The surface covered by the binder was a set of strands and neighbouring loops, one rich in histidine, lying mostly toward the N-terminus of the target, an AraC family ligand binding domain-containing protein from Actinomycetes. All structures and statements about binding here came from computation, not from experiment.

Target sequence: MPGGPQIRAWRPPLDGVAEVLHARFGEHAYPMHAHDTWTVLLVDDGAVRYDLDRHERGAFGDLVTLLPPRVPHNGTAARPGGFRKRVLYLEPALLPPRLIGAAVDTPAITDEPLHRLVSSVHKLVRTPGDEAAAEGMLALAVERLRVRLGDRAEAGW

Starting 90-residue minibinder: MIVYVKNAEQFREGVKVAEELIKKVDIEPDYKKEIEERLEKNKKLLEEIEEELKELGKPKAVDLSGLGIGGENLFIAALAKNESVKKKKR

Predicted structure:
């Protein structure tokens, strides 16, 4: 049975998160686009190939991918059978704009604790009632993102 | 949100697919209504720029109004239908 994309999208009652997207795509590609939010991408099944700032990149299971606001990017399945992703779209103010360059340069982050924090946010916002816990996990994830990218952006104090 | 629409055919197909997808997706009712309204605006936008897209012959940046990422994600997913691995010998 040919399935179109399976999509769940919502705006959680969680300050700093503009939207959450859970989606599974077949072998189709996301066209080039840009938006005002930071994109925190997890790819749980399959792999995504994407272009960012004229560089081809990959996103897959172990990675947390941070795409900066207003920088065009796309996405296509890198393997047969498609991919499954979970995305947090963060309000631009949640991370300092000085980190945009670092995210453009190295969007893929290998960091298991960060992956667990982001995954926990997704789990906690899936159903109503866990917003305080989700807020705490988001704060930890954002601080860890800031530290990981900030070390690269502030090589000289 | 800015989406780079390849051509008029892609945009038109995207509208069709988005109309079908909105019936099947798991979206909160109030948010779903907002997305449906934005889809209607995108259909009108298609009518306004269809000839320009045909004459341009290259991708055009299209500003989908607002920051309603859910609606734009449905539209983007619909536009993705035929973008797969066709880029092979260029």
């Amino acid at each position: 049975m040919p399935g179109g994309p399976q999509i769940r999208a919502w705006r959680p009652p969680l300050d700093g998160v503009a939207e959450v997207l859970h989606a599974r795509f077949g072998e189709h590609a996301y066209p080039m686009h840009a938006h005002d939010t930071w994109t925190v991408l997890l790819v749980d099944d399959g792999a995504v190939r994407y272009d960012l700032d004229r560089h081809e990149r990959g996103a897959f299971g172990d990675l947390v991918t941070l795409l900066p606001p207003r920088v065009p990017h796309n996405g296509t399945a890198a393997r047969p059978g498609g991919f499954r992703k979970r995305v947090l779209y963060l309000e631009p103010a949640l991370l300092p704009p000085r980190l945009i360059g670092a995210a453009v340069d190295t969007p893929a982050i290998t960091d298991e604790p960060l992956h667990r924090l982001v995954s926990s946010v997704h789990k906690l916002v899936r159903t109503p009632g866990d917003e305080a816990a989700a807020e705490g996990m988001l704060a930890l994830a954002v601080e860890r993102l800031r530290v990981r990218l900030g070390d690269r952006a502030e090589a000289g104090w | 949100m800015i989406v780079y629409v390849k051509n008029a055919e892609q945009f038109r197909e995207g509208v069709k697919v988005a109309e079908e997808l909105i019936k099947k997706v798991d979206i909160e009712p109030d948010y779903k209504k907002e997305i449906e309204e934005r889809l209607e605006k995108n259909k009108k936008l298609l009518e306004e720029i269809e000839e320009e897209l045909k004459e341009l012959g290259k991708p055009k940046a299209v500003d989908l109004s607002g920051l309603g990422i859910g609606g734009e994600n449905l539209f983007i997913a619909a536009l993705a239908k035929n973008e797969s691995v066709k880029k092979k010998k260029r």

At the outset, the binder's first strand paired with the backbone of target Met32 and Ala34. The loop after helix 1 lay along target Ile7, Arg8 and Trp10, helix 2 reached target Arg11 and Glu19, and helix 3 ran from target Tyr89 toward His28. All mutations were in the binder, and each candidate was built from and compared with the current lead, initially the starting design.

Candidate 1 changed glycine 71 to alanine and lysine 81 to tyrosine, both in helix 3, and predicted binding was much stronger. Lysine had touched only target His28, whereas the tyrosine ring also covered target Gly4 and Pro5, a patch plausibly suited to a flat side chain. Ala71 made no steady contact but may have stabilized the helix. Elsewhere, the binder's N-terminus gained packing on target Pro31 and His33, while hydrogen bonds to target Glu19 and Tyr89 disappeared. Both mutations entered the current lead.

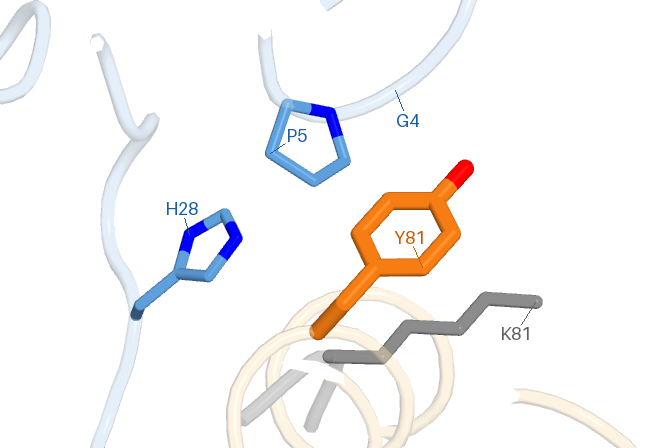
Lysine 81 to tyrosine beside target Gly4, Pro5 and His28, with the old side chain gray, the new one orange and target residues blue. In every panel, a dashed line is a polar contact in that particular model; the text follows the consensus of the predictions, so the two can differ.

Candidate 2 combined valine 3 to isoleucine, alanine 18 to phenylalanine and tyrosine 81 to phenylalanine, and was far inferior by the score. In the first strand, valine had rested on target Pro31 and His33, which isoleucine only grazed. Phe81 kept target Gly4 and Pro5 but lost His28, and position 18 had no steady target contact. Looser packing at two sites may have contributed.

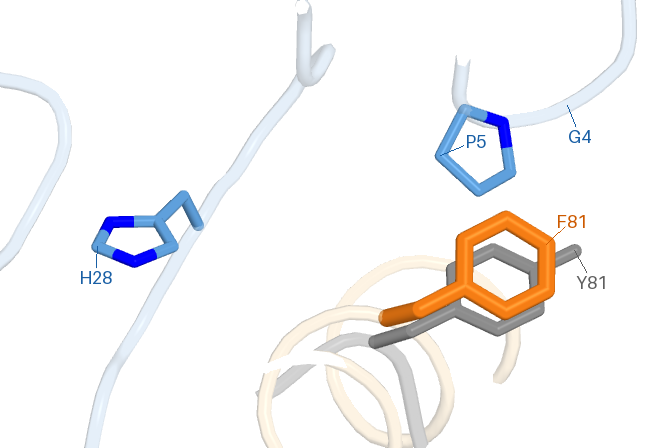
Tyrosine 81 to phenylalanine, with target Gly4, Pro5 and His28.

For candidate 3, glutamate 36 to lysine with tyrosine 81 to histidine, the predicted effect was strongly negative. His81 packed on target Gly4 and Pro5 and made a backbone hydrogen bond with target His28, while position 36, in helix 2, stayed off the interface. Binder Val3 lost target Pro31, and binder Gly70 regained its bond to target Glu19. These modest shifts did not explain so large a decline.

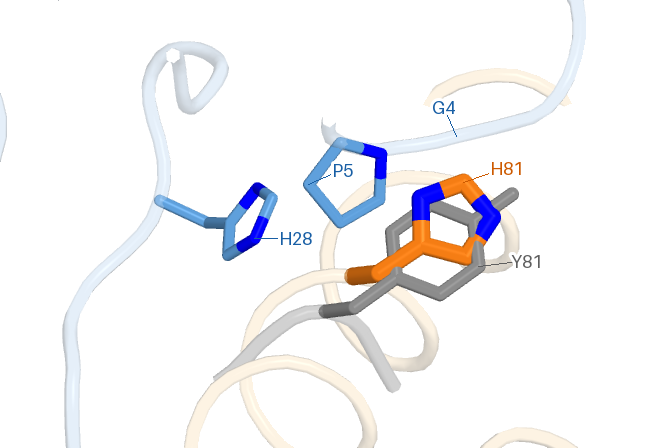
Tyrosine 81 to histidine, with target Gly4, Pro5 and His28.

Tyrosine 31 to asparagine and tyrosine 81 to arginine, in candidate 4, were predicted to weaken binding greatly. No reliable pose emerged. From helix 2, binder Tyr31 had packed against target Ala9, Trp10, Arg11 and Glu19 and hydrogen-bonded to the last. Asparagine was probably too short to do both jobs, although the ring at position 81 was removed too.

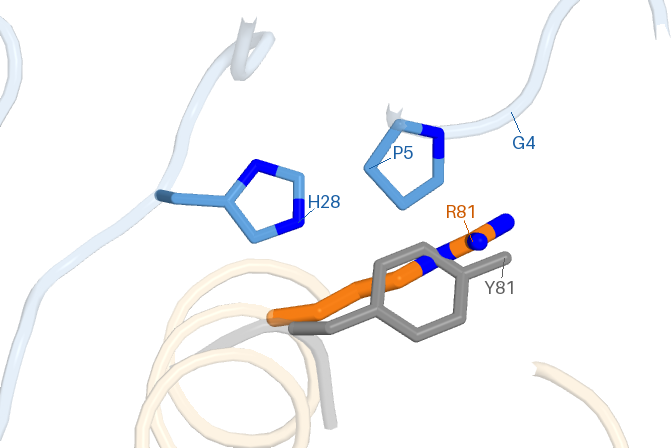
Tyrosine 81 to arginine, with target Gly4, Pro5 and His28.

Candidate 5 introduced isoleucine 69 to proline and glutamate 72 to aspartate in helix 3, and was expected to reduce affinity sharply. Isoleucine had lain on target Ala18, Glu19 and Tyr89; proline merely brushed target Arg11. Shortening residue 72 ended a close approach to the like-charged target Asp36, but that relief apparently did not offset the lost packing. Binder Asp26 also lost its backbone bond to target Ala9.

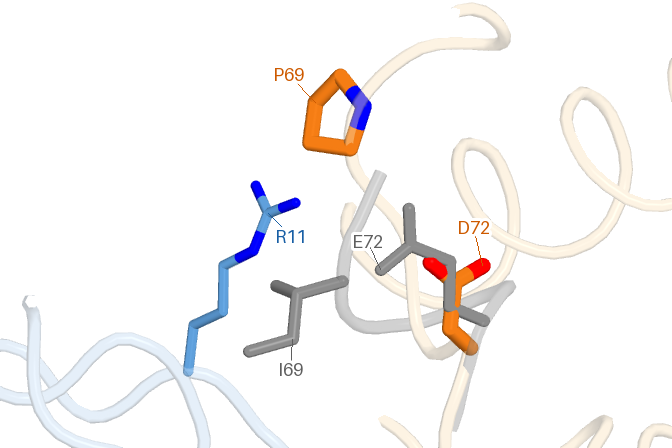
Isoleucine 69 to proline and glutamate 72 to aspartate near target Arg11, with the old binder laid onto the new pose.

Predicted binding was much weaker for candidate 6, methionine 1 to tyrosine with isoleucine 2 to valine. The complex could not be modelled with confidence. Binder Met1 had packed on target His33 and His35 and made a backbone hydrogen bond with target Asp36, while binder Ile2 paired with target Ala34. A rigid ring may have fitted between the histidines less well than flexible methionine.

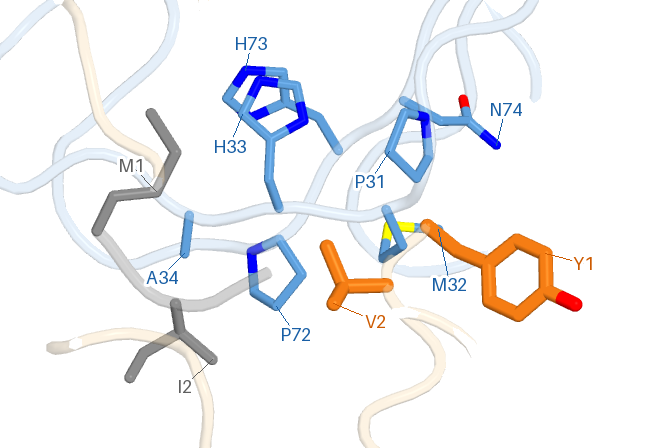
Methionine 1 to tyrosine and isoleucine 2 to valine near target Met32, His33 and Ala34, with the variant laid onto the earlier design's pose.

Candidate 7, alanine 77 to methionine plus alanine 80 to glutamine, scored as far inferior. Its placement on the target was uncertain. In the current lead, these helix 3 methyl groups touched target Phe25 (from position 77) and target His28 and Tyr30 (from position 80), so longer side chains may have crowded a close-fitting face.

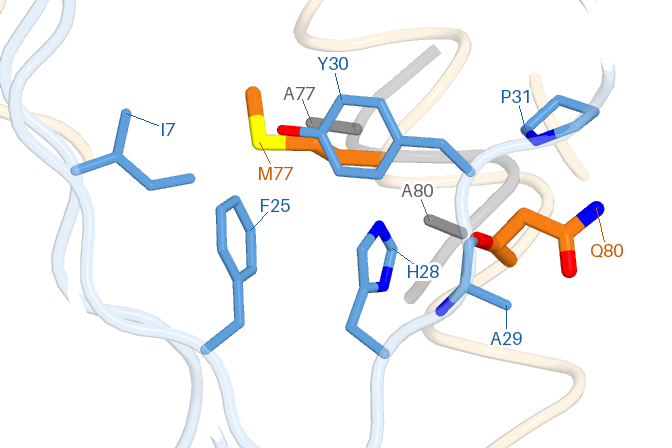
Alanine 77 to methionine and alanine 80 to glutamine, with target Phe25, His28 and Tyr30.

In candidate 8, valine 25 to serine, glutamate 34 to tyrosine and tyrosine 81 to phenylalanine had a large negative predicted effect. No dependable pose was obtained. The mutations removed a nonpolar loop side chain from target Ile7, the acid that formed a salt bridge with target Arg11, and the hydroxyl of the ring beside target His28. Their separate costs were unresolved.

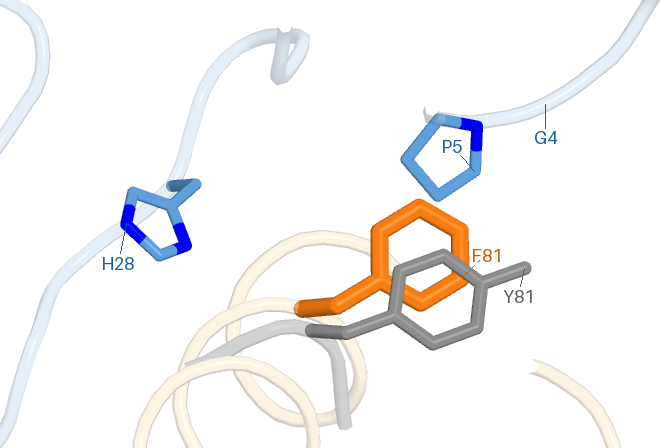
Tyrosine 81 to phenylalanine beside target Gly4, Pro5 and His28.

Candidate 9 carried isoleucine 27 to threonine and alanine 80 to glycine, which were predicted to weaken binding markedly. The loop residue exchanged packing on target Ala9 for a hydrogen bond to its backbone, and neighbouring binder Asp26 lost its own bond there. Without a methyl group, position 80 only skimmed target His28 through Pro31. Glycine may also have loosened helix 3.

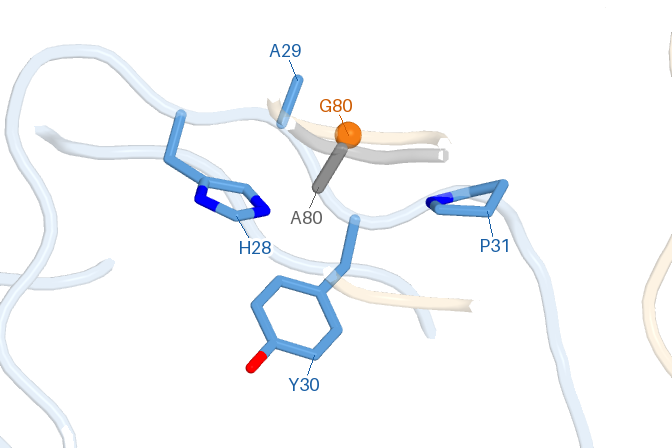
Alanine 80 to glycine, with target His28, Ala29, Tyr30 and Pro31.

Isoleucine 2 to glutamate and tyrosine 31 to serine were expected to reduce affinity substantially in candidate 10. The model found no convincing arrangement. Serine, like asparagine earlier, lacked the ring that had spanned target Ala9 to Arg11 and reached Glu19. Glutamate might additionally have disfavored the strand pairing with target Ala34.

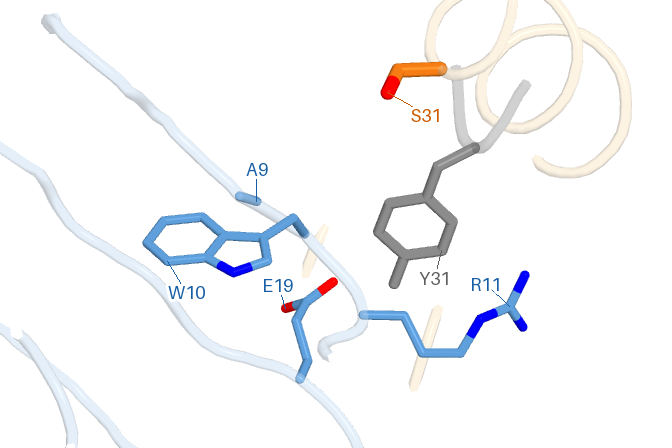
Tyrosine 31 to serine near target Ala9, Trp10, Arg11 and Glu19, with the variant laid onto the earlier design's pose.

Candidate 11 brought together isoleucine 22 to leucine, tyrosine 81 to histidine and asparagine 82 to valine, and was superior by the score. Histidine retained the packing on target Gly4, Pro5 and His28 and added a hydrogen bond to His28. Binder Glu28 gained a backbone bond to target Ala9, while positions 22 and 82 made no steady contact. Because the same histidine had fared poorly in candidate 3, the accompanying mutations evidently mattered. All three were carried into the current lead.

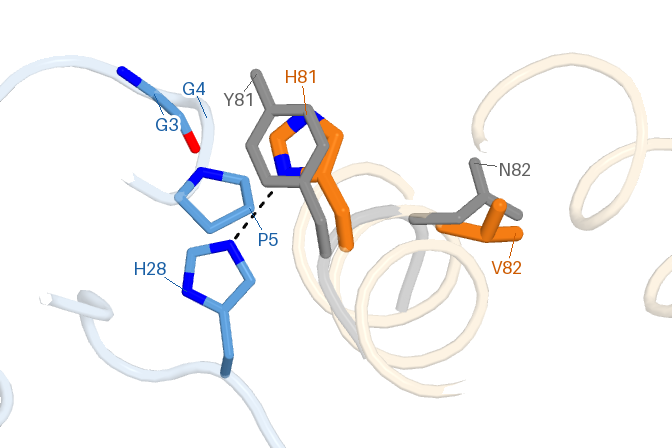
Tyrosine 81 to histidine and asparagine 82 to valine, with target Gly3, Gly4, Pro5 and His28.

With methionine 1 to isoleucine and tyrosine 4 to glutamine, candidate 12 showed far weaker predicted binding. Isoleucine still touched target His33 and His35. Glutamine preserved the backbone bond and packing with target Met32 but lost target Pro72, suggesting that the ring had usefully extended the first strand's reach. Binder Arg38 also came close to the like-charged target Arg11.

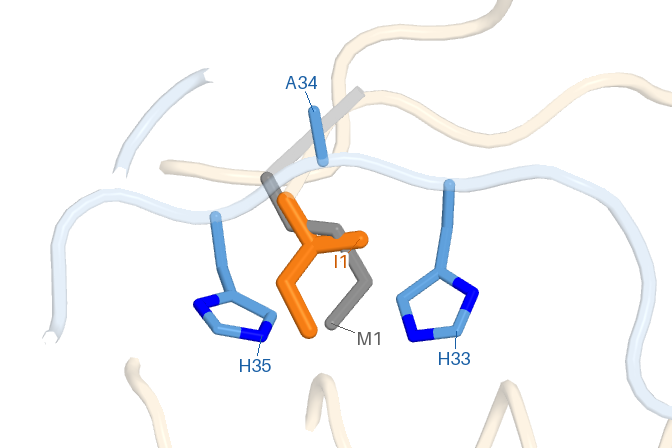
Methionine 1 to isoleucine, with target His33, Ala34 and His35.

The predicted effect of candidate 13, methionine 1 to tyrosine with asparagine 73 to serine, was heavily negative. As before with tyrosine at the N-terminus, the pose was unresolved. In the current lead, binder Asn73 hydrogen-bonded to target Glu19 and packed on target Tyr89 from helix 3, and the shorter serine may have reached neither.

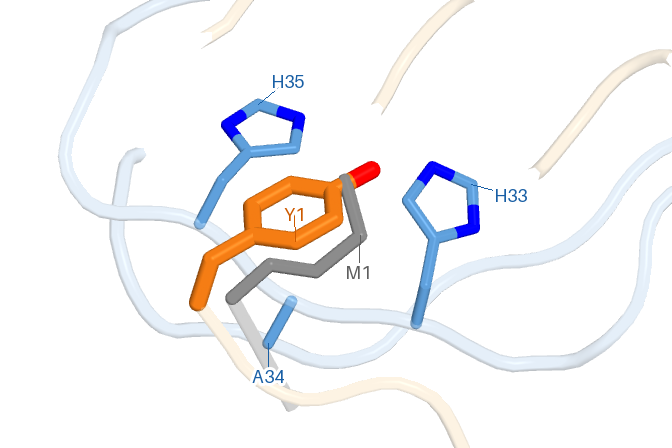
Methionine 1 to tyrosine, with target His33, Ala34 and His35.

Candidate 14 changed isoleucine 2 to lysine, aspartate 26 to phenylalanine and alanine 80 to lysine, and was greatly inferior by the score. Positions 2 and 26 kept their backbone bonds, but phenylalanine forfeited the salt bridge to target Arg8. Lys80 added packing on target Phe25 and Ala29 and bonded to the backbone of target Gly26 and His28, while binder His81 lost its hold on His28. The new contacts seemingly came at the expense of more useful ones.

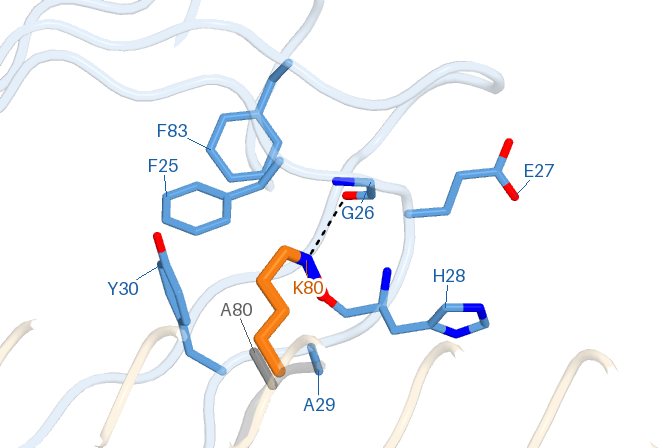
Alanine 80 to lysine, with target Phe25, Gly26, His28, Ala29 and Tyr30.

Glutamate 28 to aspartate and isoleucine 69 to leucine, in candidate 15, were predicted to weaken binding. Leucine kept the packing on target Ala18, Glu19 and Tyr89. The shorter aspartate lost the backbone bond to target Ala9 and scarcely met target Trp10, making the loop the likelier source of the decline.

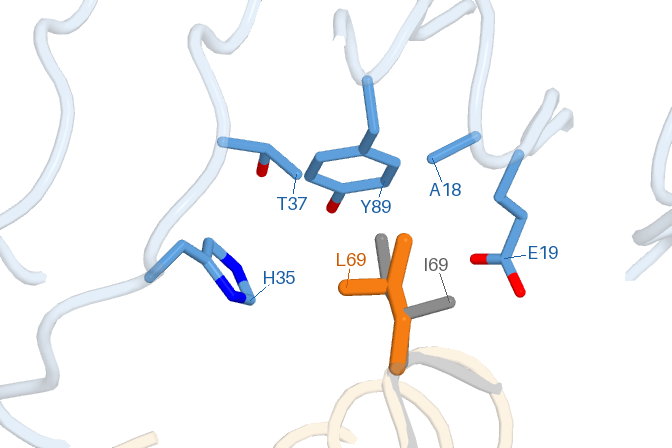
Isoleucine 69 to leucine, with target Ala18, Glu19 and Tyr89.

Candidate 16 combined tyrosine 31 to arginine, isoleucine 76 to arginine and histidine 81 to phenylalanine, and was expected to reduce affinity severely. No trustworthy complex resulted. Arg31 would have placed positive charge near target Arg11, Arg76 replaced a nonpolar side chain lying on target Tyr30 and His33, and a phenyl ring could not hydrogen-bond to target His28.

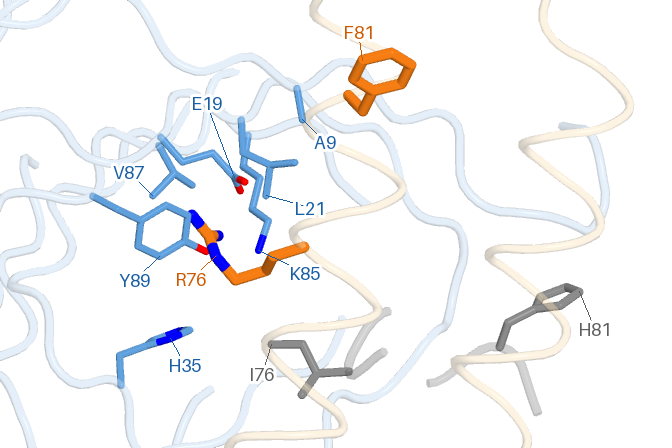
Isoleucine 76 to arginine and histidine 81 to phenylalanine, with target Glu19, Leu21, His35 and Tyr89 and the variant laid onto the earlier design's pose.

For candidate 17, glutamate 19 to phenylalanine in helix 1 with phenylalanine 75 to leucine in helix 3, predicted binding was stronger. Neither position touched the target steadily before or after, and binder Ala80 even lost target His28. The contacts did not explain the gain, which may have reflected packing within the binder. Both mutations joined the current lead.

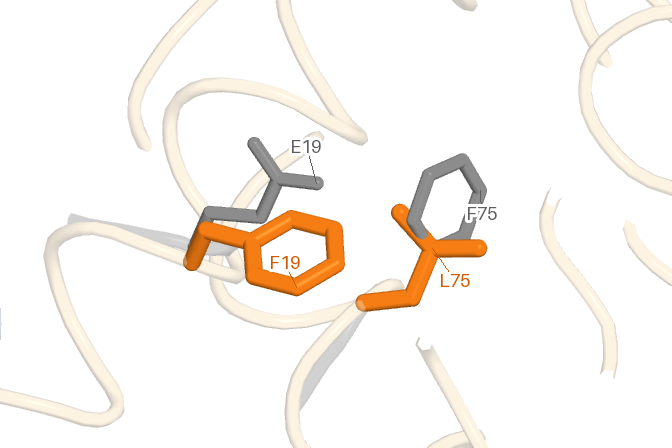
Glutamate 19 to phenylalanine and phenylalanine 75 to leucine, with no target residue close enough to be drawn.

Candidate 18, valine 17 to tryptophan with histidine 81 to tryptophan, had a negative predicted effect. In helix 1, Trp17 touched target Met1 as valine had. Trp81 covered the same target residues as histidine (Met1, Gly3, Gly4, Pro5 and His28) but lacked the hydrogen bond to His28, so the added bulk brought no new partners.

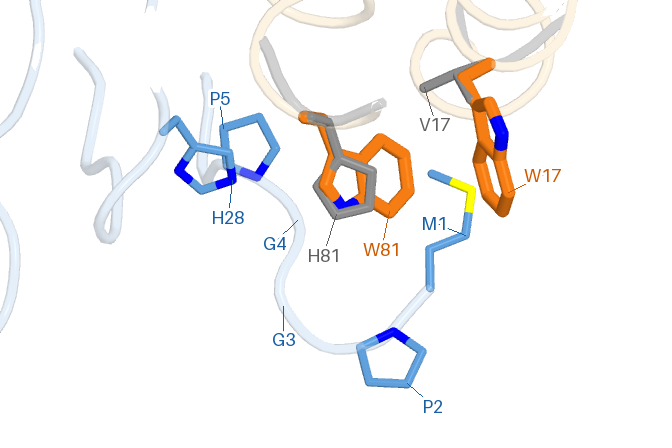
Valine 17 to tryptophan and histidine 81 to tryptophan, with target Met1, Gly3, Gly4, Pro5 and His28.

Candidate 17 was therefore the best overall, with a confidently modelled interface and much stronger predicted binding than the starting design. It differed from the start at binder Phe19, Leu22, Ala71, Leu75, His81 and Val82, of which only His81 steadily touched the target.

Final sequence: MIVYVKNAEQFREGVKVAFELLKKVDIEPDYKKEIEERLEKNKKLLEEIEEELKELGKPKAVDLSGLGIGAENLLIAALAHVESVKKKKR

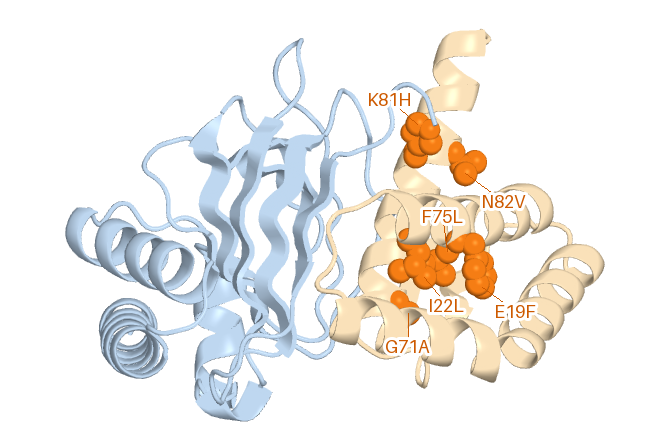
The final complex, with the target pale blue, the binder pale orange and side chains that differ from the start as orange spheres.

Although no mutation was tested alone, the predictions favored a binder strand paired with target Met32 and Ala34, with methionine at position 1 against target His33 and His35 and tyrosine at 4 reaching target Pro72. They favored nonpolar residues at binder positions 25 and 27, acids at 26 and 34 for target Arg8 and Arg11, glutamate at 28 along target Trp10, and tyrosine at 31 for packing and a bond to target Glu19. In helix 3, they favored isoleucine at 69 and 76, asparagine at 73, alanine at 77 and 80, and at 81 a ring spanning target Gly4, Pro5 and His28, best of all a histidine bonded to His28. They disfavored combinations that removed the ring at 31, broke the salt bridges, put proline at 69, or made position 80 larger or smaller.